A glycine, with no side chain to cover its backbone, sat at one edge of this binding site, beside a stretch of helical surface rich in leucine and alanine. The target was a response regulatory domain-containing protein from an unclassified member of candidate division NC10.

Target sequence: MTTDQRLPFKDCPSCGEGVYTYTVQKEGTTETRCSACGFPLSVDAGPPLQALDCIMIADDDRFFLSLLSDLLTERGLATNVIACESGTKFLSLAAERFHQGLPLKLAILDIIMQPLDGIDTAVALRALEKGLQVAHPTPVLFLSAARSDDTLRLLIGRCQPALYLNKGSHATPDQLGPRLEKVIGYLLEQGRS

The starting design was a helical minibinder of 63 residues: MYVSAAERRMFRRTRDALYEYEDFDAELRELAERWFEPAGNLNDAVEALVELIRRYRRRRRRR

A computational model predicted all the structures and judged all the changes in binding, so nothing here was measured.

The binder's first helix lay along target residues V123 to Q133, including the glycine, G131. Its third helix ran from the target's A95 and H99, past L128, to L116 and D120. Each variant was made from the best design so far, called the parent sequence, and compared with it.

## Variant 1: R13V and L42F

The binder's R13 hydrogen-bonded to the target's G131 backbone and Q133, while its L42 rested against target A95 and H99. The predicted verdict on R13V with L42F was strongly destabilizing for binding. No reliable pose emerged. Lost hydrogen bonds or crowding by the phenyl ring may have contributed, but the two could not be separated.

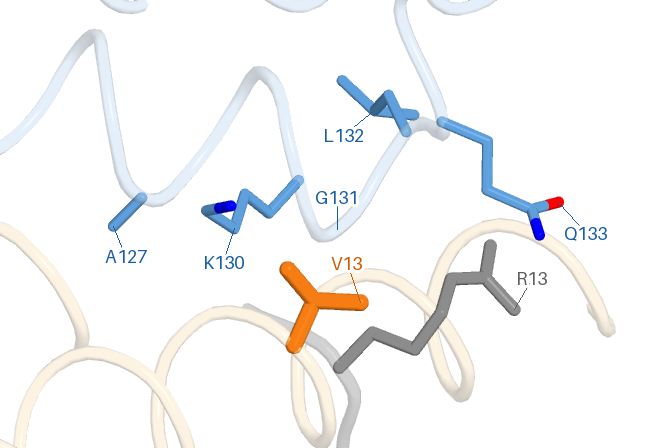
R13V laid onto the earlier design's pose near target G131 and Q133, with the old side chain gray, the new one orange and target residues blue. These views use one predicted model apiece and draw its polar contacts as dashes; the text follows the consensus of the predictions, so the two can differ.

## Variant 2: R29I and A45L

Neither R29, in the binder's second helix, nor A45, in its third, touched the target consistently. Under R29I and A45L, predicted affinity moved upward, and both edits were carried forward. L45 reached the target's L128, although binder L42 lost touch with target A95. The longer side chain plausibly covered more hydrophobic surface, but I29, still out of contact, could also have helped.

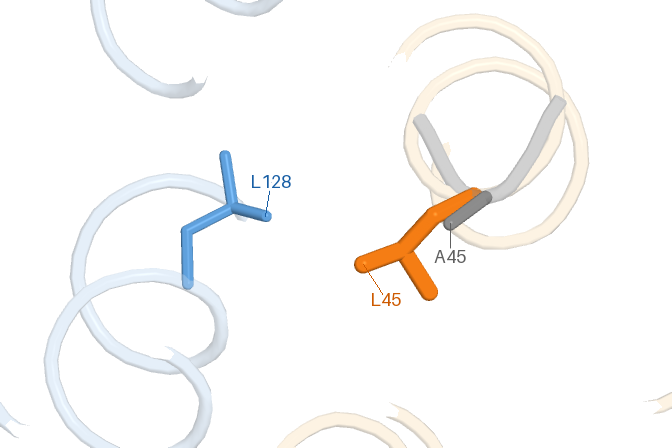
A45L beside target L128.

## Variant 3: M10I, L18Y and Y21E

In the binder's first helix, M10 lay against target L132, and L18 grazed V123 and A127. Binder Y21 covered the target's V123, R126, R158 and C159, with hydrogen bonds to the last two. When M10I, L18Y and Y21E went in, predicted affinity fell.

The binder shifted: I10 met target I112, Y18 hydrogen-bonded to target D120 and R158, and E21 hardly reached R158. Binder R13 lost its hydrogen bonds. The new tyrosine apparently could not compensate for the contacts given up.

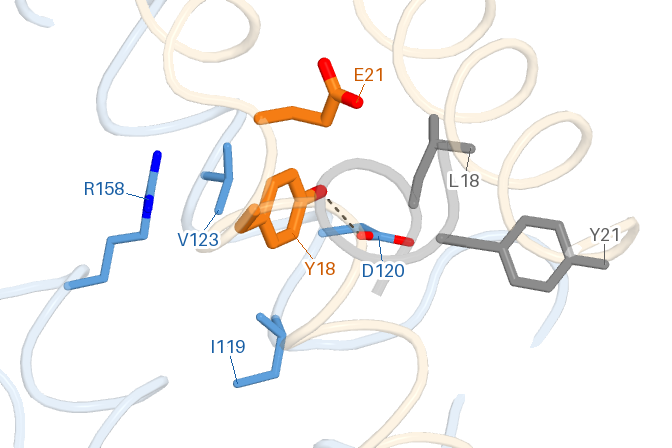
Y21E and L18Y near target I119, D120, V123 and R158, with the old binder laid onto the new pose.

## Variant 4: R13Y and V46Q

Binder R13 bonded to target G131 and Q133, and binder V46 nestled among target L91, S92 and L128. For binding, R13Y with V46Q was predicted to be highly detrimental. The model could not place this variant with confidence. Burying a polar amide between leucines was a plausible cost, though the tyrosine may have shared the blame.

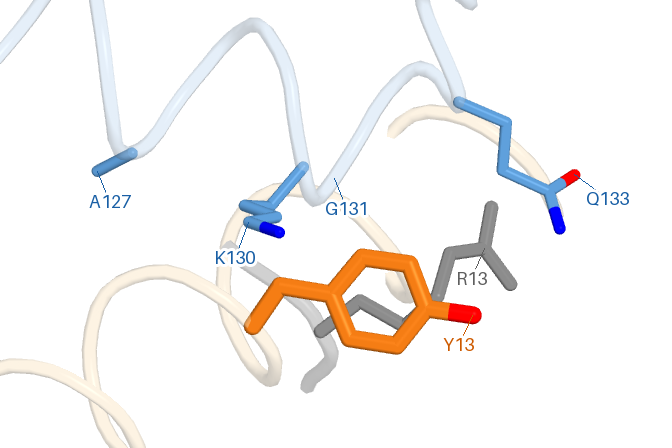
R13Y laid onto the earlier design's pose near target K130, G131 and Q133.

## Variant 5: L18P and E22T

The binder's L18 brushed target V123 and A127, while E22, in the following loop, touched V123 and formed a salt bridge with target R158. The model judged L18P with E22T destabilizing for binding.

P18 made no lasting contact, and T22 only skimmed R158. The pose moved, with binder D25 taking over the salt bridge and binder R13 leaving target G131. Proline cannot donate a backbone hydrogen bond, so it may have distorted the first helix.

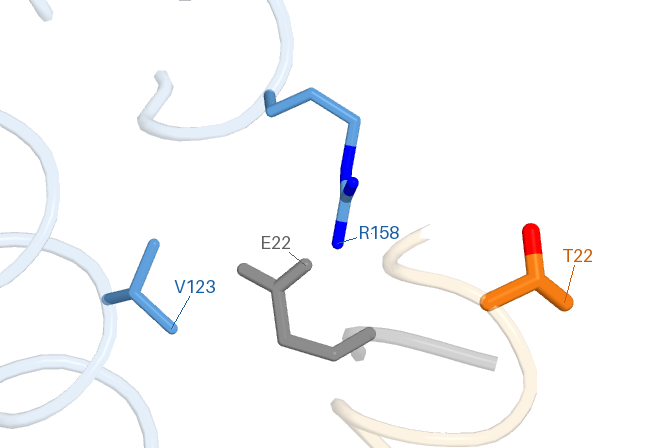
E22T near target V123 and R158.

## Variant 6: E22K, V50A and I53V

Binder E22 paired with target R158, binder V50 touched target L116, and binder I53 lay against target D120 and A124. Under E22K, V50A and I53V, computed affinity moved sharply downward. No dependable pose was found. The edits put a positive charge near an arginine and trimmed two hydrophobic side chains, any of which could have hurt.

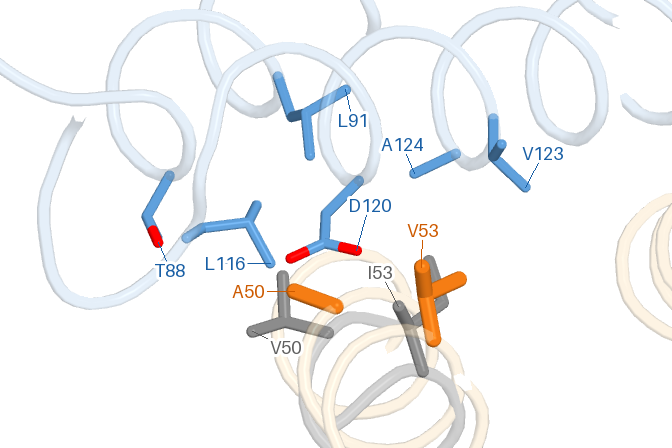
I53V and V50A near target L116, D120 and A124.

## Variant 7: A17I, E22Y and V46S

The binder's small A17 sat against target A127 and K130, its E22 against V123 and R158, and its V46 against L91, S92 and L128. When A17I, E22Y and V46S were introduced, predicted affinity fell steeply. The binder's position was left uncertain. Isoleucine may have been too bulky at 17, or serine too small and polar at 46, but no edit was tested alone.

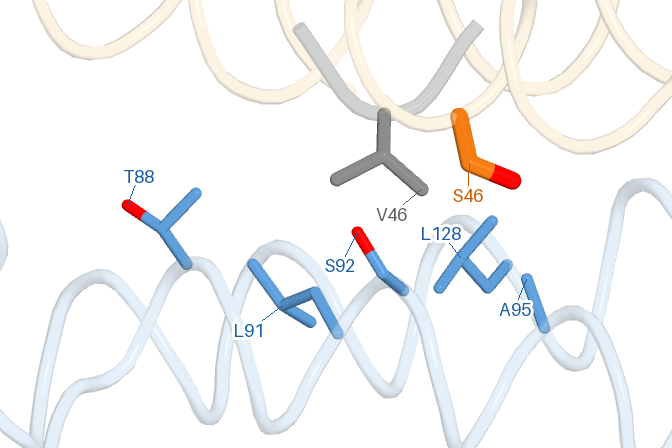
V46S near target L91, S92 and L128.

## Variant 8: T14V and F36V

Binder T14 faced target A127 and L128, whereas F36, in the second helix, had no regular contact. For binding, T14V with F36V was predicted to be beneficial, and both joined the parent sequence.

V14 kept those neighbors and added target G131. Binder E20 gained a salt bridge with target K130, although binder R13 lost its bond to Q133, L45 left L128, and E22 came close to the like-charged target D120. Valine resembles threonine with a methyl replacing the hydroxyl, which probably suited this nonpolar patch. The share due to F36V was unknown.

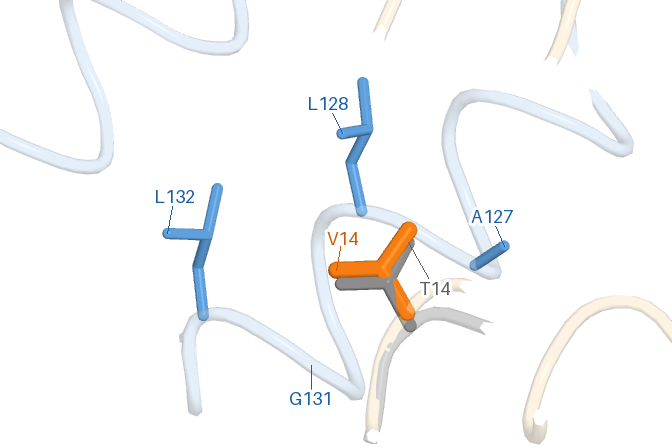
T14V beside target A127, L128 and G131.

## Variant 9: E33Q and R57K

The binder's E33 stayed clear of the target, and its R57 lay against target D120 in a salt bridge. The computed verdict on E33Q with R57K was strongly destabilizing for binding. Yet Q33 remained out of contact, and K57 bridged to both D117 and D120 of the target. These contacts did not explain the loss.

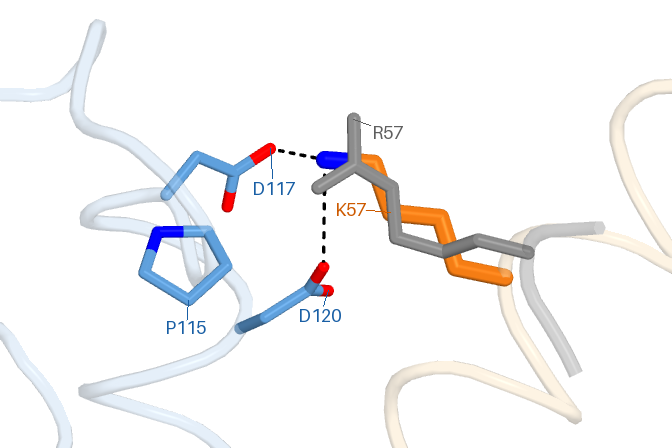
R57K near target D117 and D120.

## Variant 10: E33Q and L42P

Binder E33 had no target partner, while L42, early in the third helix, leaned on target H99. Under E33Q and L42P, predicted affinity dropped a long way. There was no trustworthy pose to inspect. Proline can disturb a helix but is often tolerated in its first turn, so the cause remained open.

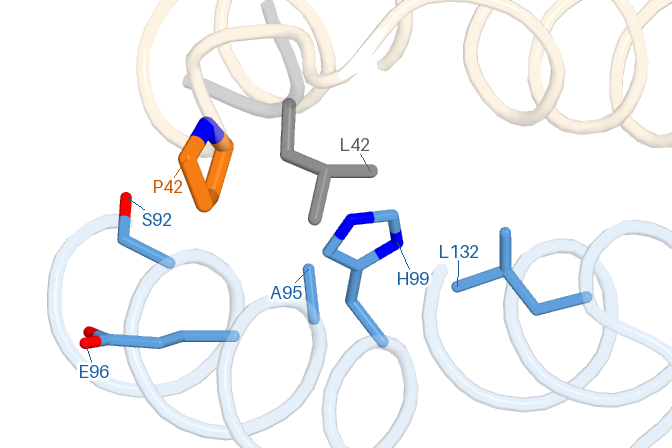
L42P near target A95 and H99.

## Variant 11: Y21K and E22D

Binder Y21 covered target V123 and R126 and made a backbone hydrogen bond with R158. Binder E22 also touched V123, close to target D120. With Y21K and E22D in the binder, predicted affinity fell markedly.

K21 scarcely reached V123 and R158, and D22 lost steady contact. Removing the ring probably uncovered the valine, and lysine was a poor electrostatic match for the target's nearby arginines.

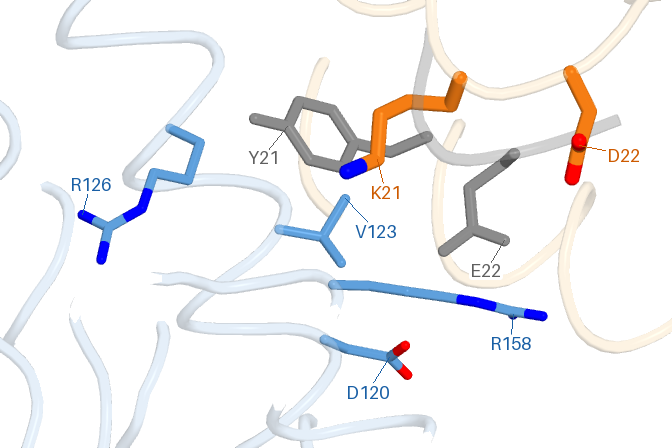
Y21K and E22D near target D120, V123, R126 and R158.

## Variant 12: E20T, L42P and V50I

The binder's E20 formed a salt bridge with target K130, its L42 touched H99, and its V50 touched L116. For binding, the combination of E20T, L42P and V50I was computed to be very detrimental. No convincing pose resulted. Isoleucine might have crowded the target's L116, but its effect could not be separated from the proline or the lost charge.

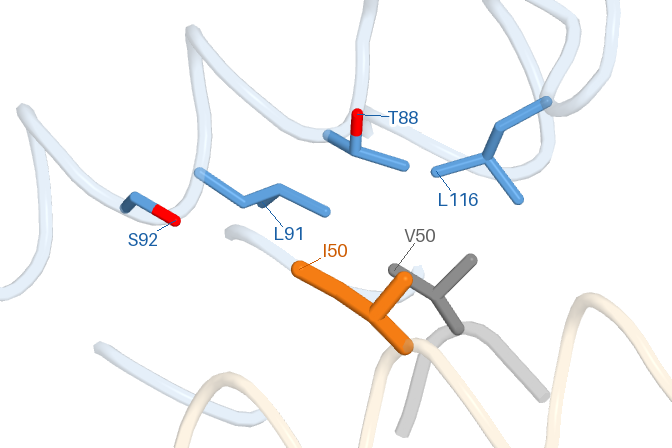
V50I near target T88, L91 and L116.

## Variant 13: E33Q, N43Q and A48I

Binder N43 hydrogen-bonded to target S92, while binder E33 and A48 made no steady contact. Together, E33Q, N43Q and A48I were predicted to stabilize binding, and all three were kept.

Q43 lay against S92 and bonded to its backbone as well, and binder L42 regained target A95. Glutamine's extra methylene plausibly gave the amide better reach. Q33 and I48 stayed off the target, though indirect effects were possible. Evidently E33Q, present in two earlier losses, was not always harmful.

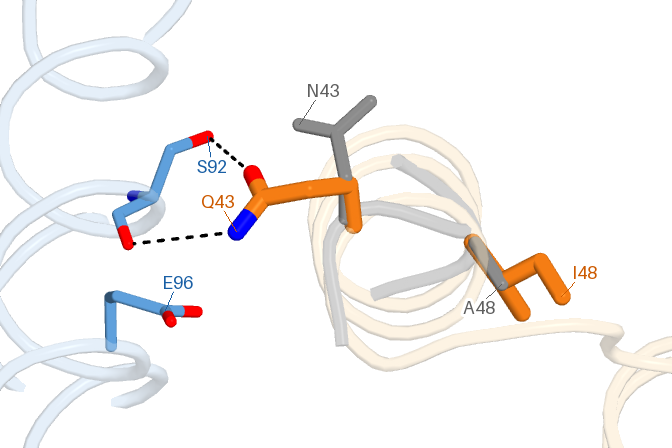
N43Q and A48I, with target S92 and E96.

## Variant 14: E22Y and A26Q

The binder's E22 touched target V123 but sat near the negative D120, and its A26 had no regular contact. Under E22Y and A26Q, modelled affinity moved upward, giving a new parent sequence.

Y22 kept V123 and hydrogen-bonded to D120, while Q26 remained off the target. Binder I53 traded target A124 for L116, and binder L18 left A127. Replacing charge repulsion with a hydrogen bond was the likeliest benefit. The same tyrosine had appeared in variant 7, where its companion edits may have outweighed it.

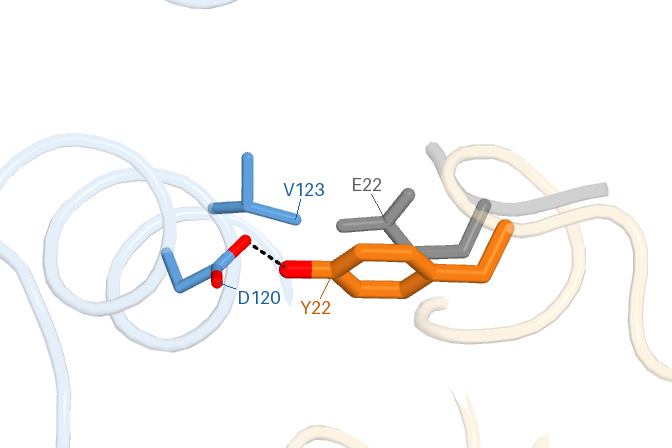
E22Y beside target D120 and V123.

## Variant 15: Y21Q, Y22E and V36I

Binder Y21 contacted target V123, R126 and R158, binder Y22 contacted D120 and V123, and V36 lay outside the interface. When Y21Q, Y22E and V36I went in, predicted affinity declined.

Q21 kept R126 and the backbone bond to R158 but lost V123. E22 touched V123 and formed a salt bridge with R158, giving up the bond to D120, and I36 made no steady contact. The salt bridge apparently did not repay the loss of both aromatic rings.

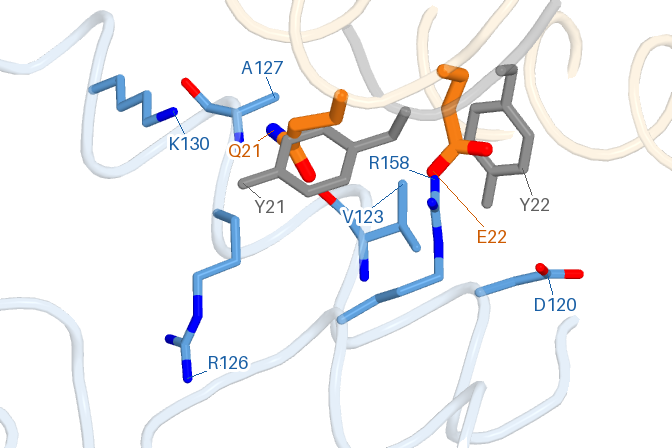
Y21Q and Y22E near target D120, V123, R126 and R158.

## Variant 16: M10Y, L42P and R54N

The binder's M10 touched target L132, its L42 touched A95 and H99, and its R54 touched P115. For binding, M10Y with L42P and R54N was predicted to be neutral, so the parent sequence stayed.

Y10 covered target G131 and L132, P42 kept both neighbors, and N54 only grazed P115 and L116. Proline was thus tolerated here despite appearing in two large losses, perhaps because the parent sequence or the accompanying edits differed.

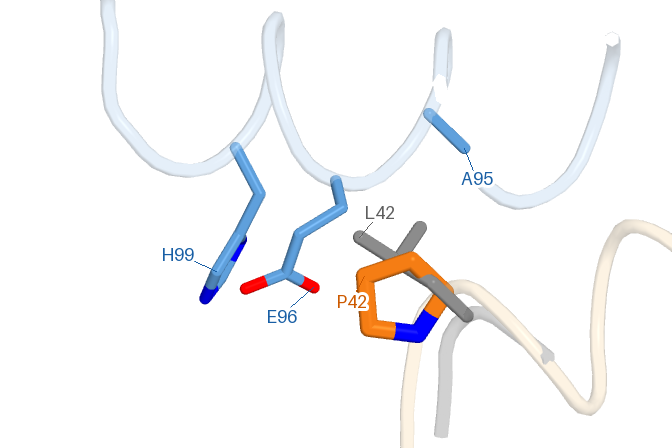
L42P near target A95, E96 and H99.

## Variant 17: E20T, R54N and R57K

Binder E20 and R57 formed salt bridges with target K130 and D120, respectively, and binder R54 rested on target P115. The predicted verdict on E20T, R54N and R57K was neutral, and none was retained.

T20 and N54 made only glancing contact, while K57 paired with target D117 and D120. The bridge to K130 therefore seemed dispensable, or its loss was offset. Lysine at 57 could not readily explain variant 9 on its own.

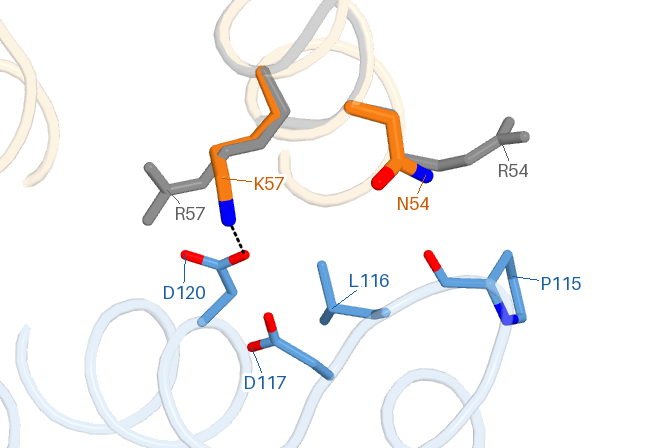
R57K and R54N near target P115, L116, D117 and D120.

## Variant 18: E7R and R13Q

The binder's E7 brushed target H99, and its R13 lay against target G131 and Q133, bonding to the glycine's backbone. Under E7R and R13Q, predicted affinity hardly moved, and the parent sequence was unchanged.

R7 had no lasting contact, Q13 just skimmed G131 and Q133, and binder L42 picked up target L132. The arginine's hydrogen bond seemed inessential here, so its loss alone was an unlikely explanation for variants 1 and 4.

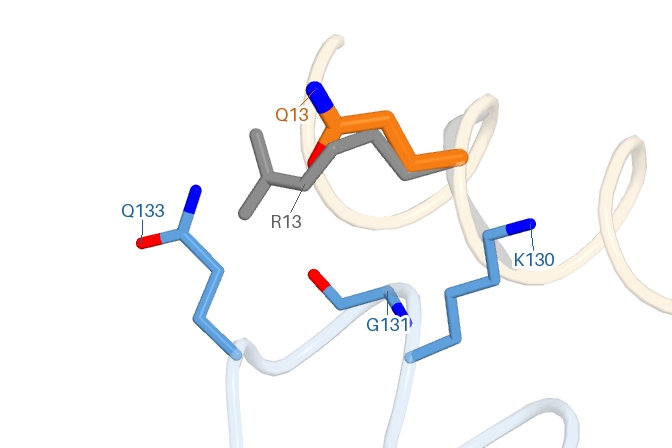
R13Q near target K130, G131 and Q133.

## What the target asked of a binder

The best design was variant 14, carrying T14V, E22Y, A26Q, R29I, E33Q, F36V, N43Q, A45L and A48I. Its interface was modelled with confidence, and its predicted binding was far better than that of the starting design.

Final sequence: MYVSAAERRMFRRVRDALYEYYDFDQELIELAQRWVEPAGNLQDLVEILVELIRRYRRRRRRR

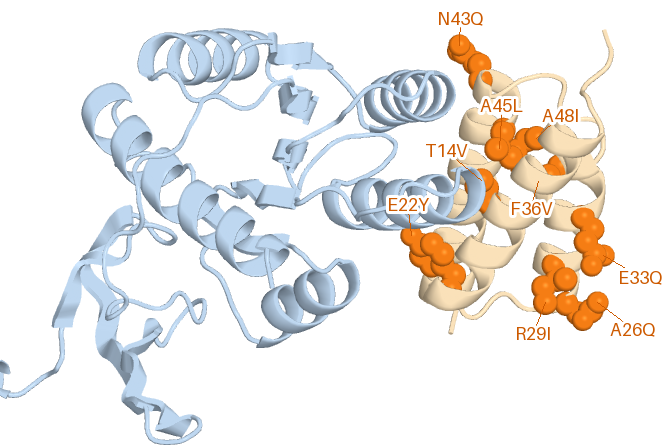
The whole final complex, with the target pale blue, the binder pale orange and side chains that differ from the start as orange spheres.

The predictions favored a nonpolar center over the target's A127 and L128, supplied by binder V14, A17, V46 and L49, with V50 and I53 extending it to target L116. They also favored tyrosines at binder positions 21 and 22, both covering target V123 and the second offering its hydroxyl to D120. Glutamine at 43, which bonded to target S92 when introduced, and a positive side chain at 57, facing D120, suited the polar margins. Binder positions 10, 20 and 54 appeared more forgiving, while results at 13, 42 and 57 varied with the substitution or its context.

Because edits always came in groups, the warnings were inferences too. The predictions argued against polar residues at binder position 46, extra bulk at 17, proline at 18, smaller side chains at 50 and 53 together, and replacing the ring at 21 with a charged or polar side chain.